# Designing a nanobody against bacterial arsenate reductase

This site on bacterial arsenate reductase poses a mixed chemical problem. Arginines and glutamates, which are costly to bury without polar partners, lie among methionine, leucine and alanine side chains that invite nonpolar packing.

Target sequence: MVTVYEKRTCTTCRQLSALLAERGVDAERVEYHVEGLREDELRELLRKAGLRPSQALRMREDGAGELAAAGDEEAIVAAMVARPELLQRPIVVNGDRAVLARPVERVLEIL

Starting nanobody: QVQLVESGGGLVQPGRSLRLSCAASGYLFRFLIFAWYRQAPGKQRELVASIDPRGSPFYADSVKGRFTISRDNGKNTVYLQMNSLKPEDTAVYYCNVDSDDYWGQGTQVTVSS

Structure prediction before any mutation:
């Protein structure tokens, strides 16, 4: 069973759901934009995924471009905690491994 | 808004190589995830390769070992080096950002004798 950090209305998240269902993979789903993210949880996700905060920004969100350009990774962590929608999705966790599933086929790397 | 322009397609014989380019406009190229997709007549568009801001590539099984995706942040360009081309690689190749919102116009690759 994997854990999926997602937003249900996101097209890529729906595509991932279809791929996991096709592969018979059970998933626990976390709507992090509603439930929020603790800082320690966010850091652990990014560590598992091998991503710096700037590499996991949802660039389509207001202010994300400015955050990325400023180059302050700690400020990005703080911003994501304050506004969880700044974190790009879906992120899939399988044990000690995680991936930002964009494109969704990248999830195959950790199954 | 990002605009994407693919180039480098053509007609080649099996076993030959081509290099596709995807030139992107936009000021945050280095933070974007890019992918190449292809679509053959009568088939669904399928992933070929992707590359993230770390430079970490992902390849479809059908092209692994033959194709290489790369990025040049200084030139705002993503490349697909296609070696050992086969007739089944014949398709229109599209460059994409963020897997759903920004697509190029496509470039035709035809592999035949």
């Amino acid at each position: 069973m994997v854990t999926v950090y997602e937003k249900r209305t996101c097209t890529t998240c729906r595509q991932l759901s279809a791929l996991l269902a096709e592969r018979g993979v059970d998933a626990e789903r976390v709507e992090y934009h509603v439930e929020g993210l603790r800082e320690d949880e966010l850091r652990e996700l990014l560590r598992k995924a091998g991503l710096r905060p700037s590499q996991a920004l949802r660039m389509r969100e207001d202010g994300a471009g400015e955050l990325a350009a400023a180059g302050d990774e700690e400020a990005i962590v703080a911003a994501m905690v304050a506004r969880p929608e700044l974190l790009q999705r879906p992120i899939v966790v399988n044990g000690d491994r995680a991936v930002l599933a964009r494109p969704v086929e990248r999830v195959l790397e950790i199954l | 808004q990002v605009q994407l322009v693919e180039s480098g397609g053509g007609l080649v014989q099996p076993g030959r190589s081509l290099r596709l380019s995807c030139a992107a406009s936009g000021y945050l190229f280095r933070f974007l995830i890019f992918a190449w997709y292809r679509q053959a007549p009568g088939k669904q568009r399928e992933l070929v390769a992707s590359i993230d801001p770390r430079g970490s590539p992902f390849y479809a099984d059908s092209v692994k070992g033959r194709f290489t995706i790369s990025r040049d942040n200084g030139k705002n360009t993503v490349y697909l080096q296609m070696n050992s081309l086969k007739p089944e690689d014949t398709a229109v190749y599209y460059c994409n950002v963020d897997s759903d919102d920004y697509w190029g116009q496509g470039t035709q690759v035809t592999v035949s004798s």

Numbering runs sequentially along each chain rather than by an antibody scheme, and residues belong to the nanobody unless marked as the target's. All structures and binding outcomes here are computed, not measured. Each mutant is built on and compared with the parent, the best design so far.

## Glutamate in place of Phe31, leucine in place of Arg54, tyrosine in place of Ser99

Predicted affinity falls far below the parent's. In the parent, Phe31 of CDR1 packs against target Ser54, Met59 and Ala68, while Arg54 of CDR2 hydrogen-bonds to the backbone of target Ala49 and Gly50. Ser99 of CDR3 makes little contact. The mutant has no reliable pose, though a carboxylate plausibly suits Phe31's largely nonpolar patch poorly.

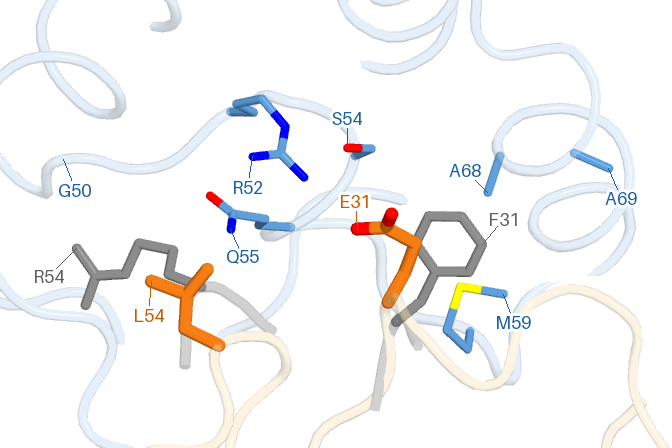
Glu31 and Leu54 near target Met59 and Gly50, with old side chains gray, new ones orange and target residues blue. Throughout, dashed lines are the polar contacts of just the one model drawn; the description keeps to bonds found in a majority of the models.

## Tryptophan in place of Asp52, threonine in place of Arg54

This mutant behaves as a weaker binder in the model. Trp52 trades a salt bridge with target Arg106 for packing against that residue and target Leu51, Val99 and Leu100. Thr54 loses the backbone hydrogen bonds. The added nonpolar contact apparently does not compensate.

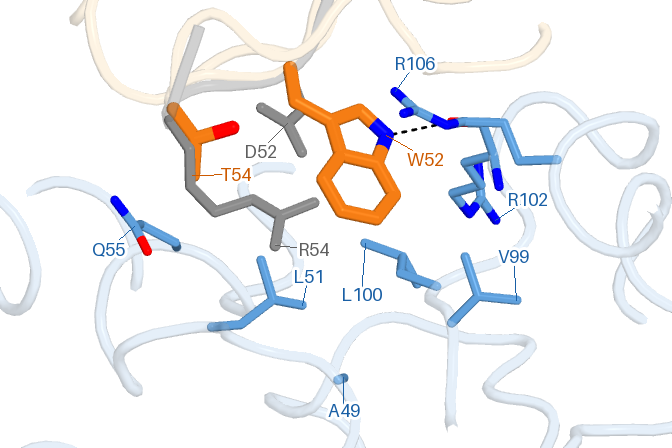
Trp52 and Thr54 beside target Leu51, Leu100 and Arg106.

## Leucine in place of Phe31, alanine in place of Ser50

Here predicted binding is on par with the parent's. Leu31 gives up target Met59 and Ala68 but reaches target Gln55, as Pro53 now does. Ala50 in CDR2 rests against target Pro103 just as serine does, so the hydroxyl seems dispensable. The parent stays.

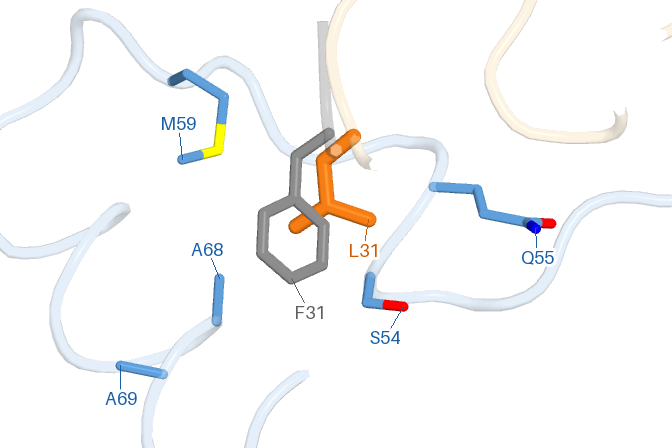
Leu31 among target Ser54, Gln55 and Met59.

## Leucine in place of Phe31, phenylalanine in place of Arg54, glycine in place of Ser56

Computed affinity drops sharply, and no dependable pose emerges. Leu31 was just tolerated, so suspicion falls on CDR2. Phenylalanine cannot reproduce Arg54's hydrogen bonds, and glycine removes the hydroxyl that Ser56 offers target Arg106.

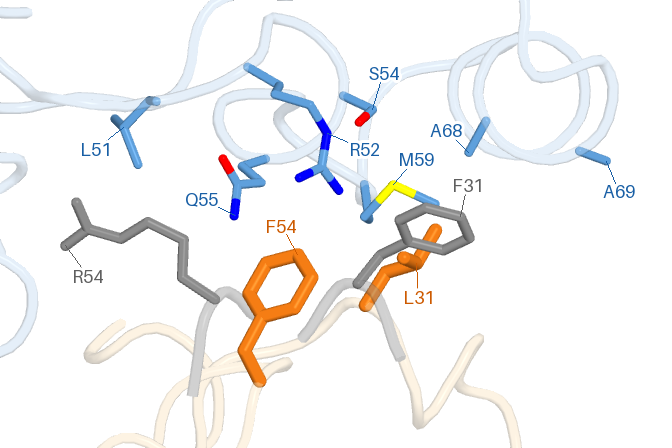
Phe54 and Leu31 near target Leu51 and Met59.

## Asparagine in place of Tyr27, glutamine in place of Asp52, aspartate in place of Ser56

The model makes this a severely compromised binder. The salt bridge to target Arg106 moves from position 52 to 56, at the expense of Ser56's hydrogen bonds, and Arg54 loses its hold on target Ala49 and Leu51. Position 27 in CDR1 contributes little either way. Pairing charges evidently does not guarantee a good fit.

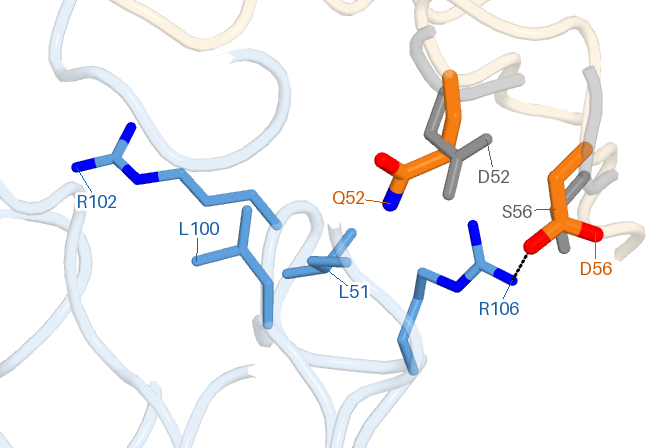
Gln52 and Asp56 around target Arg106.

## Phenylalanine in place of Leu28, glycine in place of Ser99

Binding is predicted to be stronger than the parent's. Phe28 in CDR1 covers target Met59 and Gly65 as leucine does, but with a broader face, and Phe31 gains target Ala69. Gly99 forms a backbone hydrogen bond with target Arg60, while Asp100 loses its salt bridge there. Better packing or a more flexible CDR3 could be responsible. Both replacements pass into the new parent.

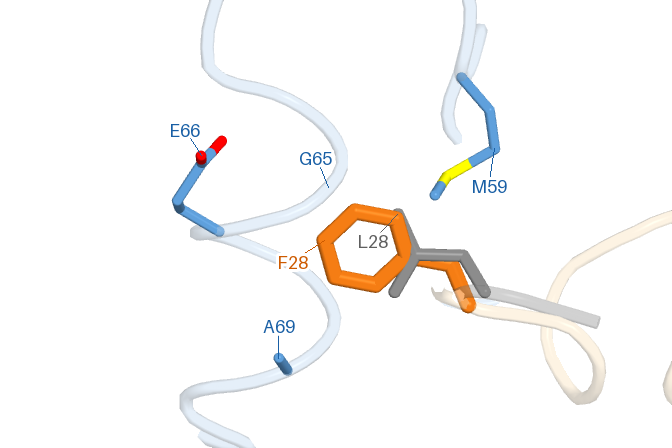
Phe28 against target Met59, Gly65, Glu66 and Ala69.

## Lysine in place of Phe58, tyrosine in place of Asp98, glutamate in place of Gly99

Predicted affinity is greatly diminished, with no trustworthy pose. The replacements remove a CDR2 ring lying across target Glu105, Arg106 and Glu109, a salt bridge to target Arg102, and the glycine that meets target Arg60. Any of these losses could matter.

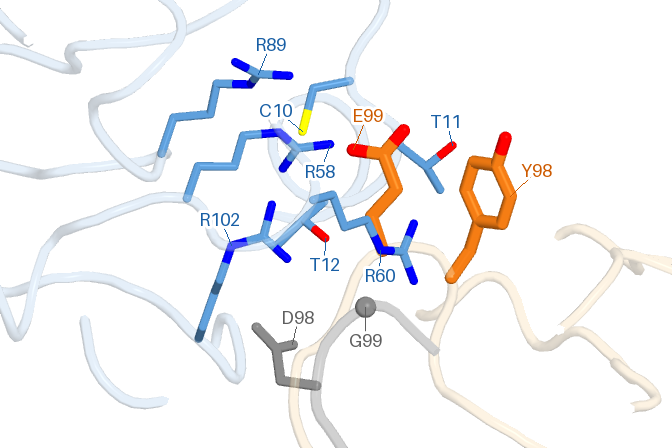
Tyr98 and Glu99 near target Arg60 and Arg102.

## Histidine in place of Ile33, asparagine in place of Asp52

This mutant is modelled as equivalent to the parent, which stays. Where Ile33 of CDR1 only grazes the target, histidine packs against target Leu51 and Leu100 and hydrogen-bonds to the backbone of target Gln55. Asn52 forfeits the salt bridge, and Phe31 loses some packing. Gains and losses may cancel.

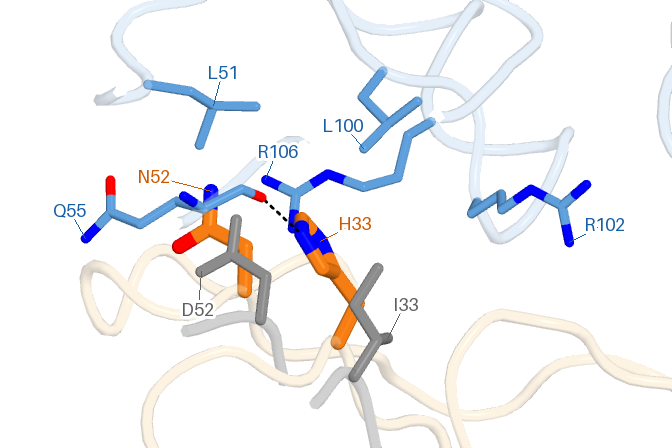
His33 and Asn52 among target Leu51, Gln55, Leu100 and Arg106.

## Tyrosine in place of Phe31, tyrosine in place of Pro53

Expected binding is much weaker than the parent's. Tyr31 hydrogen-bonds to the backbone of target Ala68 but leaves target Ser54, Met59 and Ala69, perhaps displaced by its hydroxyl. Tyr53 adds contact with target Leu51, yet removing proline may loosen CDR2, where Arg54 loses a hydrogen bond.

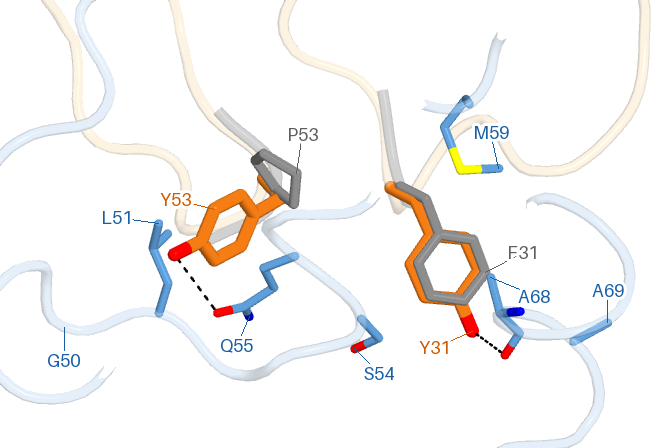
Tyr31 and Tyr53 near target Ala68, Leu51 and Gln55.

## Arginine in place of Phe28, glutamate in place of Asp98

Computed affinity declines. Arg28 still lies against target Met59 and Gly65, but a charged chain is probably a poorer cover than a ring. Glu98, one methylene longer than aspartate, touches target Arg102 and Pro103 without forming the salt bridge.

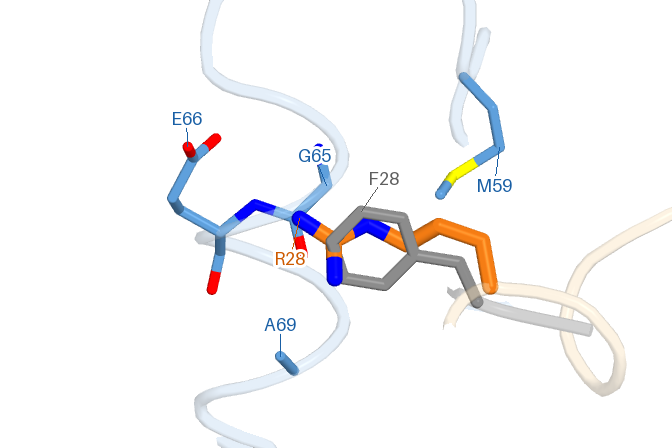
Arg28 beside target Met59 and Gly65.

## Tryptophan in place of Phe31, tyrosine in place of Phe58

The model treats this mutant as the parent's equal, so neither replacement is kept. Both rings retain their predecessors' contacts. Since tryptophan fits at 31, size alone is unlikely to explain tyrosine's altered packing there.

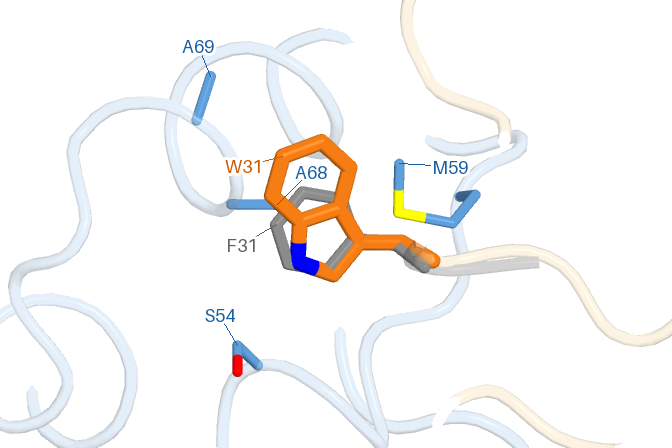
Trp31 against target Ser54, Met59, Ala68 and Ala69.

## Glycine in place of Pro57, asparagine in place of Phe58

Predicted binding is far weaker, and the pose is uncertain. Proline probably steadies the backbone that hydrogen-bonds to target Arg106, whereas glycine frees it. Asparagine also lacks the broad face that Phe58 lays on the target helix.

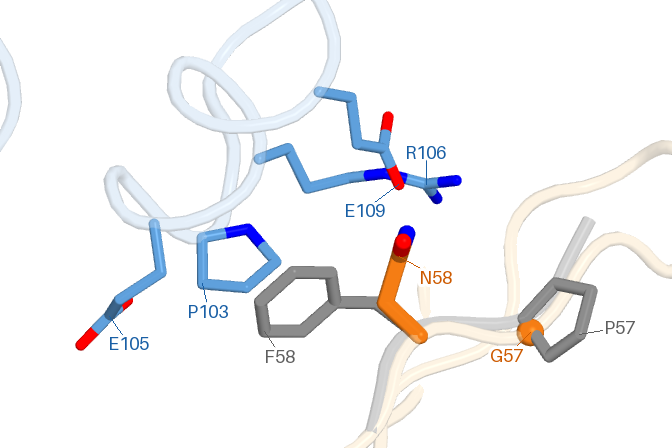
Gly57 and Asn58 near target Glu105, Arg106 and Glu109, with the mutant laid onto the parent's pose.

## Arginine in place of Leu32, asparagine in place of Asp52, alanine in place of Arg54

Predicted affinity improves. Arg32 in CDR1 keeps leucine's contact with target Met59. Asn52 and Ala54 make only slight contact, giving up a salt bridge and hydrogen bonds, but Arg54's positive charge no longer sits beside target Arg106. Phe28 gains target Glu66, and Ile33 settles against target Arg102, which Asp98 now holds through a backbone hydrogen bond instead of a salt bridge.

Relief of repulsion may help, although the threonine mutant also removed that charge and fared worse. No single replacement can be credited, and all three enter the new parent.

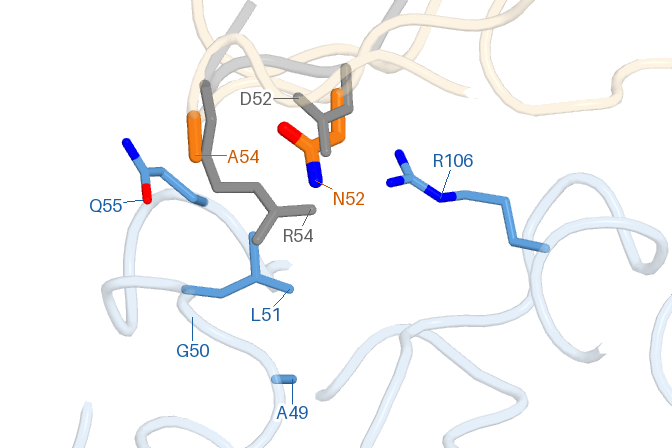
Asn52 and Ala54 near target Gly50, Leu51 and Arg106.

## Tryptophan in place of Arg32, aspartate in place of Pro57

This mutant is modelled as a poorer binder. Trp32 still meets target Met59, but Asp57 loses the backbone hydrogen bond to target Arg106 and forms no salt bridge in exchange. The parent's recent gains at Phe28 and Ile33 also disappear.

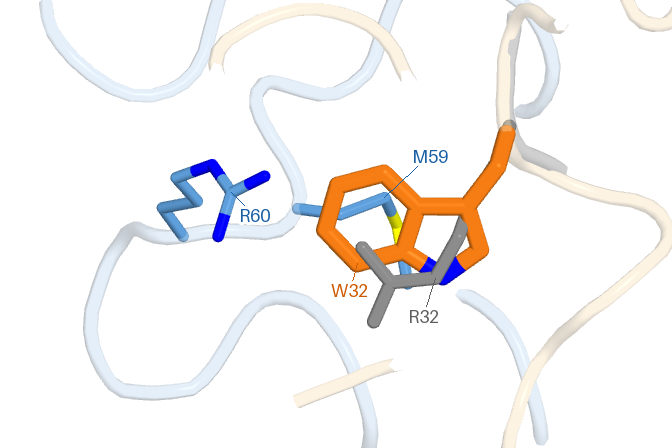
Trp32 beside target Met59 and Arg60.

## Leucine in place of Ile33, asparagine in place of Ser56

Computed binding is weaker than the parent's. Leu33 keeps target Arg102 but loses target Leu100. Asn56 retains only the backbone hydrogen bond to target Arg106. Both replacements look conservative, yet side-chain geometry seems to matter.

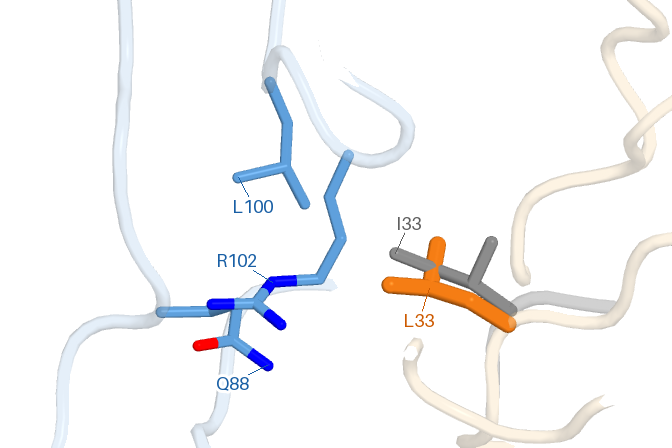
Leu33 near target Leu100 and Arg102.

## Tyrosine in place of Phe31, aspartate in place of Arg32, arginine in place of Ala54

Predicted affinity falls steeply. The nanobody shifts, none of the three new residues holds a steady contact, and Pro57 loses its bond to target Arg106. A hydroxyl and a carboxylate near target Met59, plus the restored positive charge, could each contribute.

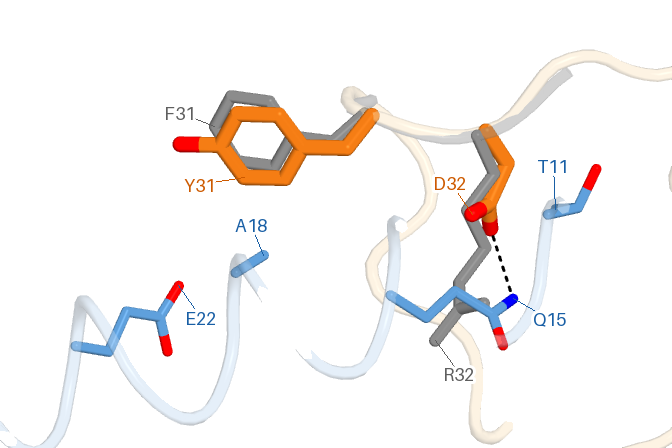
Tyr31 and Asp32 with target Thr11, Gln15, Ala18 and Glu22, with the parent laid onto the new pose.

## What this target wants

The best design carries Phe28, Arg32, Asn52, Ala54 and Gly99. It has a confidently modelled interface and is predicted to bind far better than the starting nanobody.

Final nanobody: QVQLVESGGGLVQPGRSLRLSCAASGYFFRFRIFAWYRQAPGKQRELVASINPAGSPFYADSVKGRFTISRDNGKNTVYLQMNSLKPEDTAVYYCNVDGDDYWGQGTQVTVSS

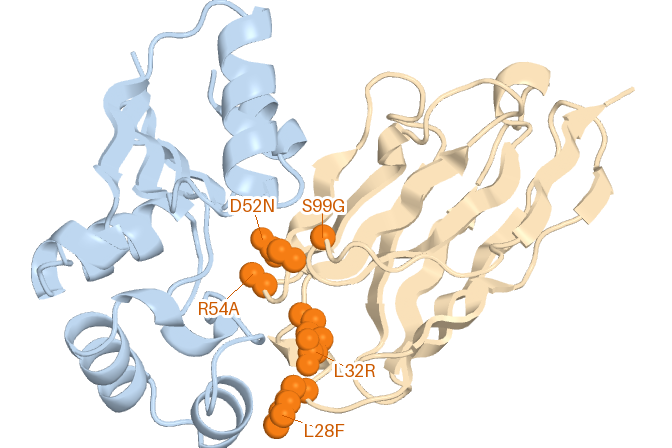
The final complex, with the target pale blue, the nanobody pale orange and changed side chains as orange spheres.

The predictions favor nonpolar rings at 28 and 31 over the patch around target Met59, with tryptophan or leucine also tolerated at 31. Arg32 and Ile33 extend the packing. Around target Arg106, they favor the hydrogen bonds of Ser56 and Pro57, followed by phenylalanine or tyrosine at 58. Small neutral residues suffice at 52 and 54. In CDR3, aspartates at 98 and 100 flank a glycine and meet target Arg102 and Arg60.

Because replacements came in groups, the cautions are inferences. The predictions argue against charge at 28, glutamate or tyrosine at 31, replacing Ser56 or Pro57, and losing the ring at 58.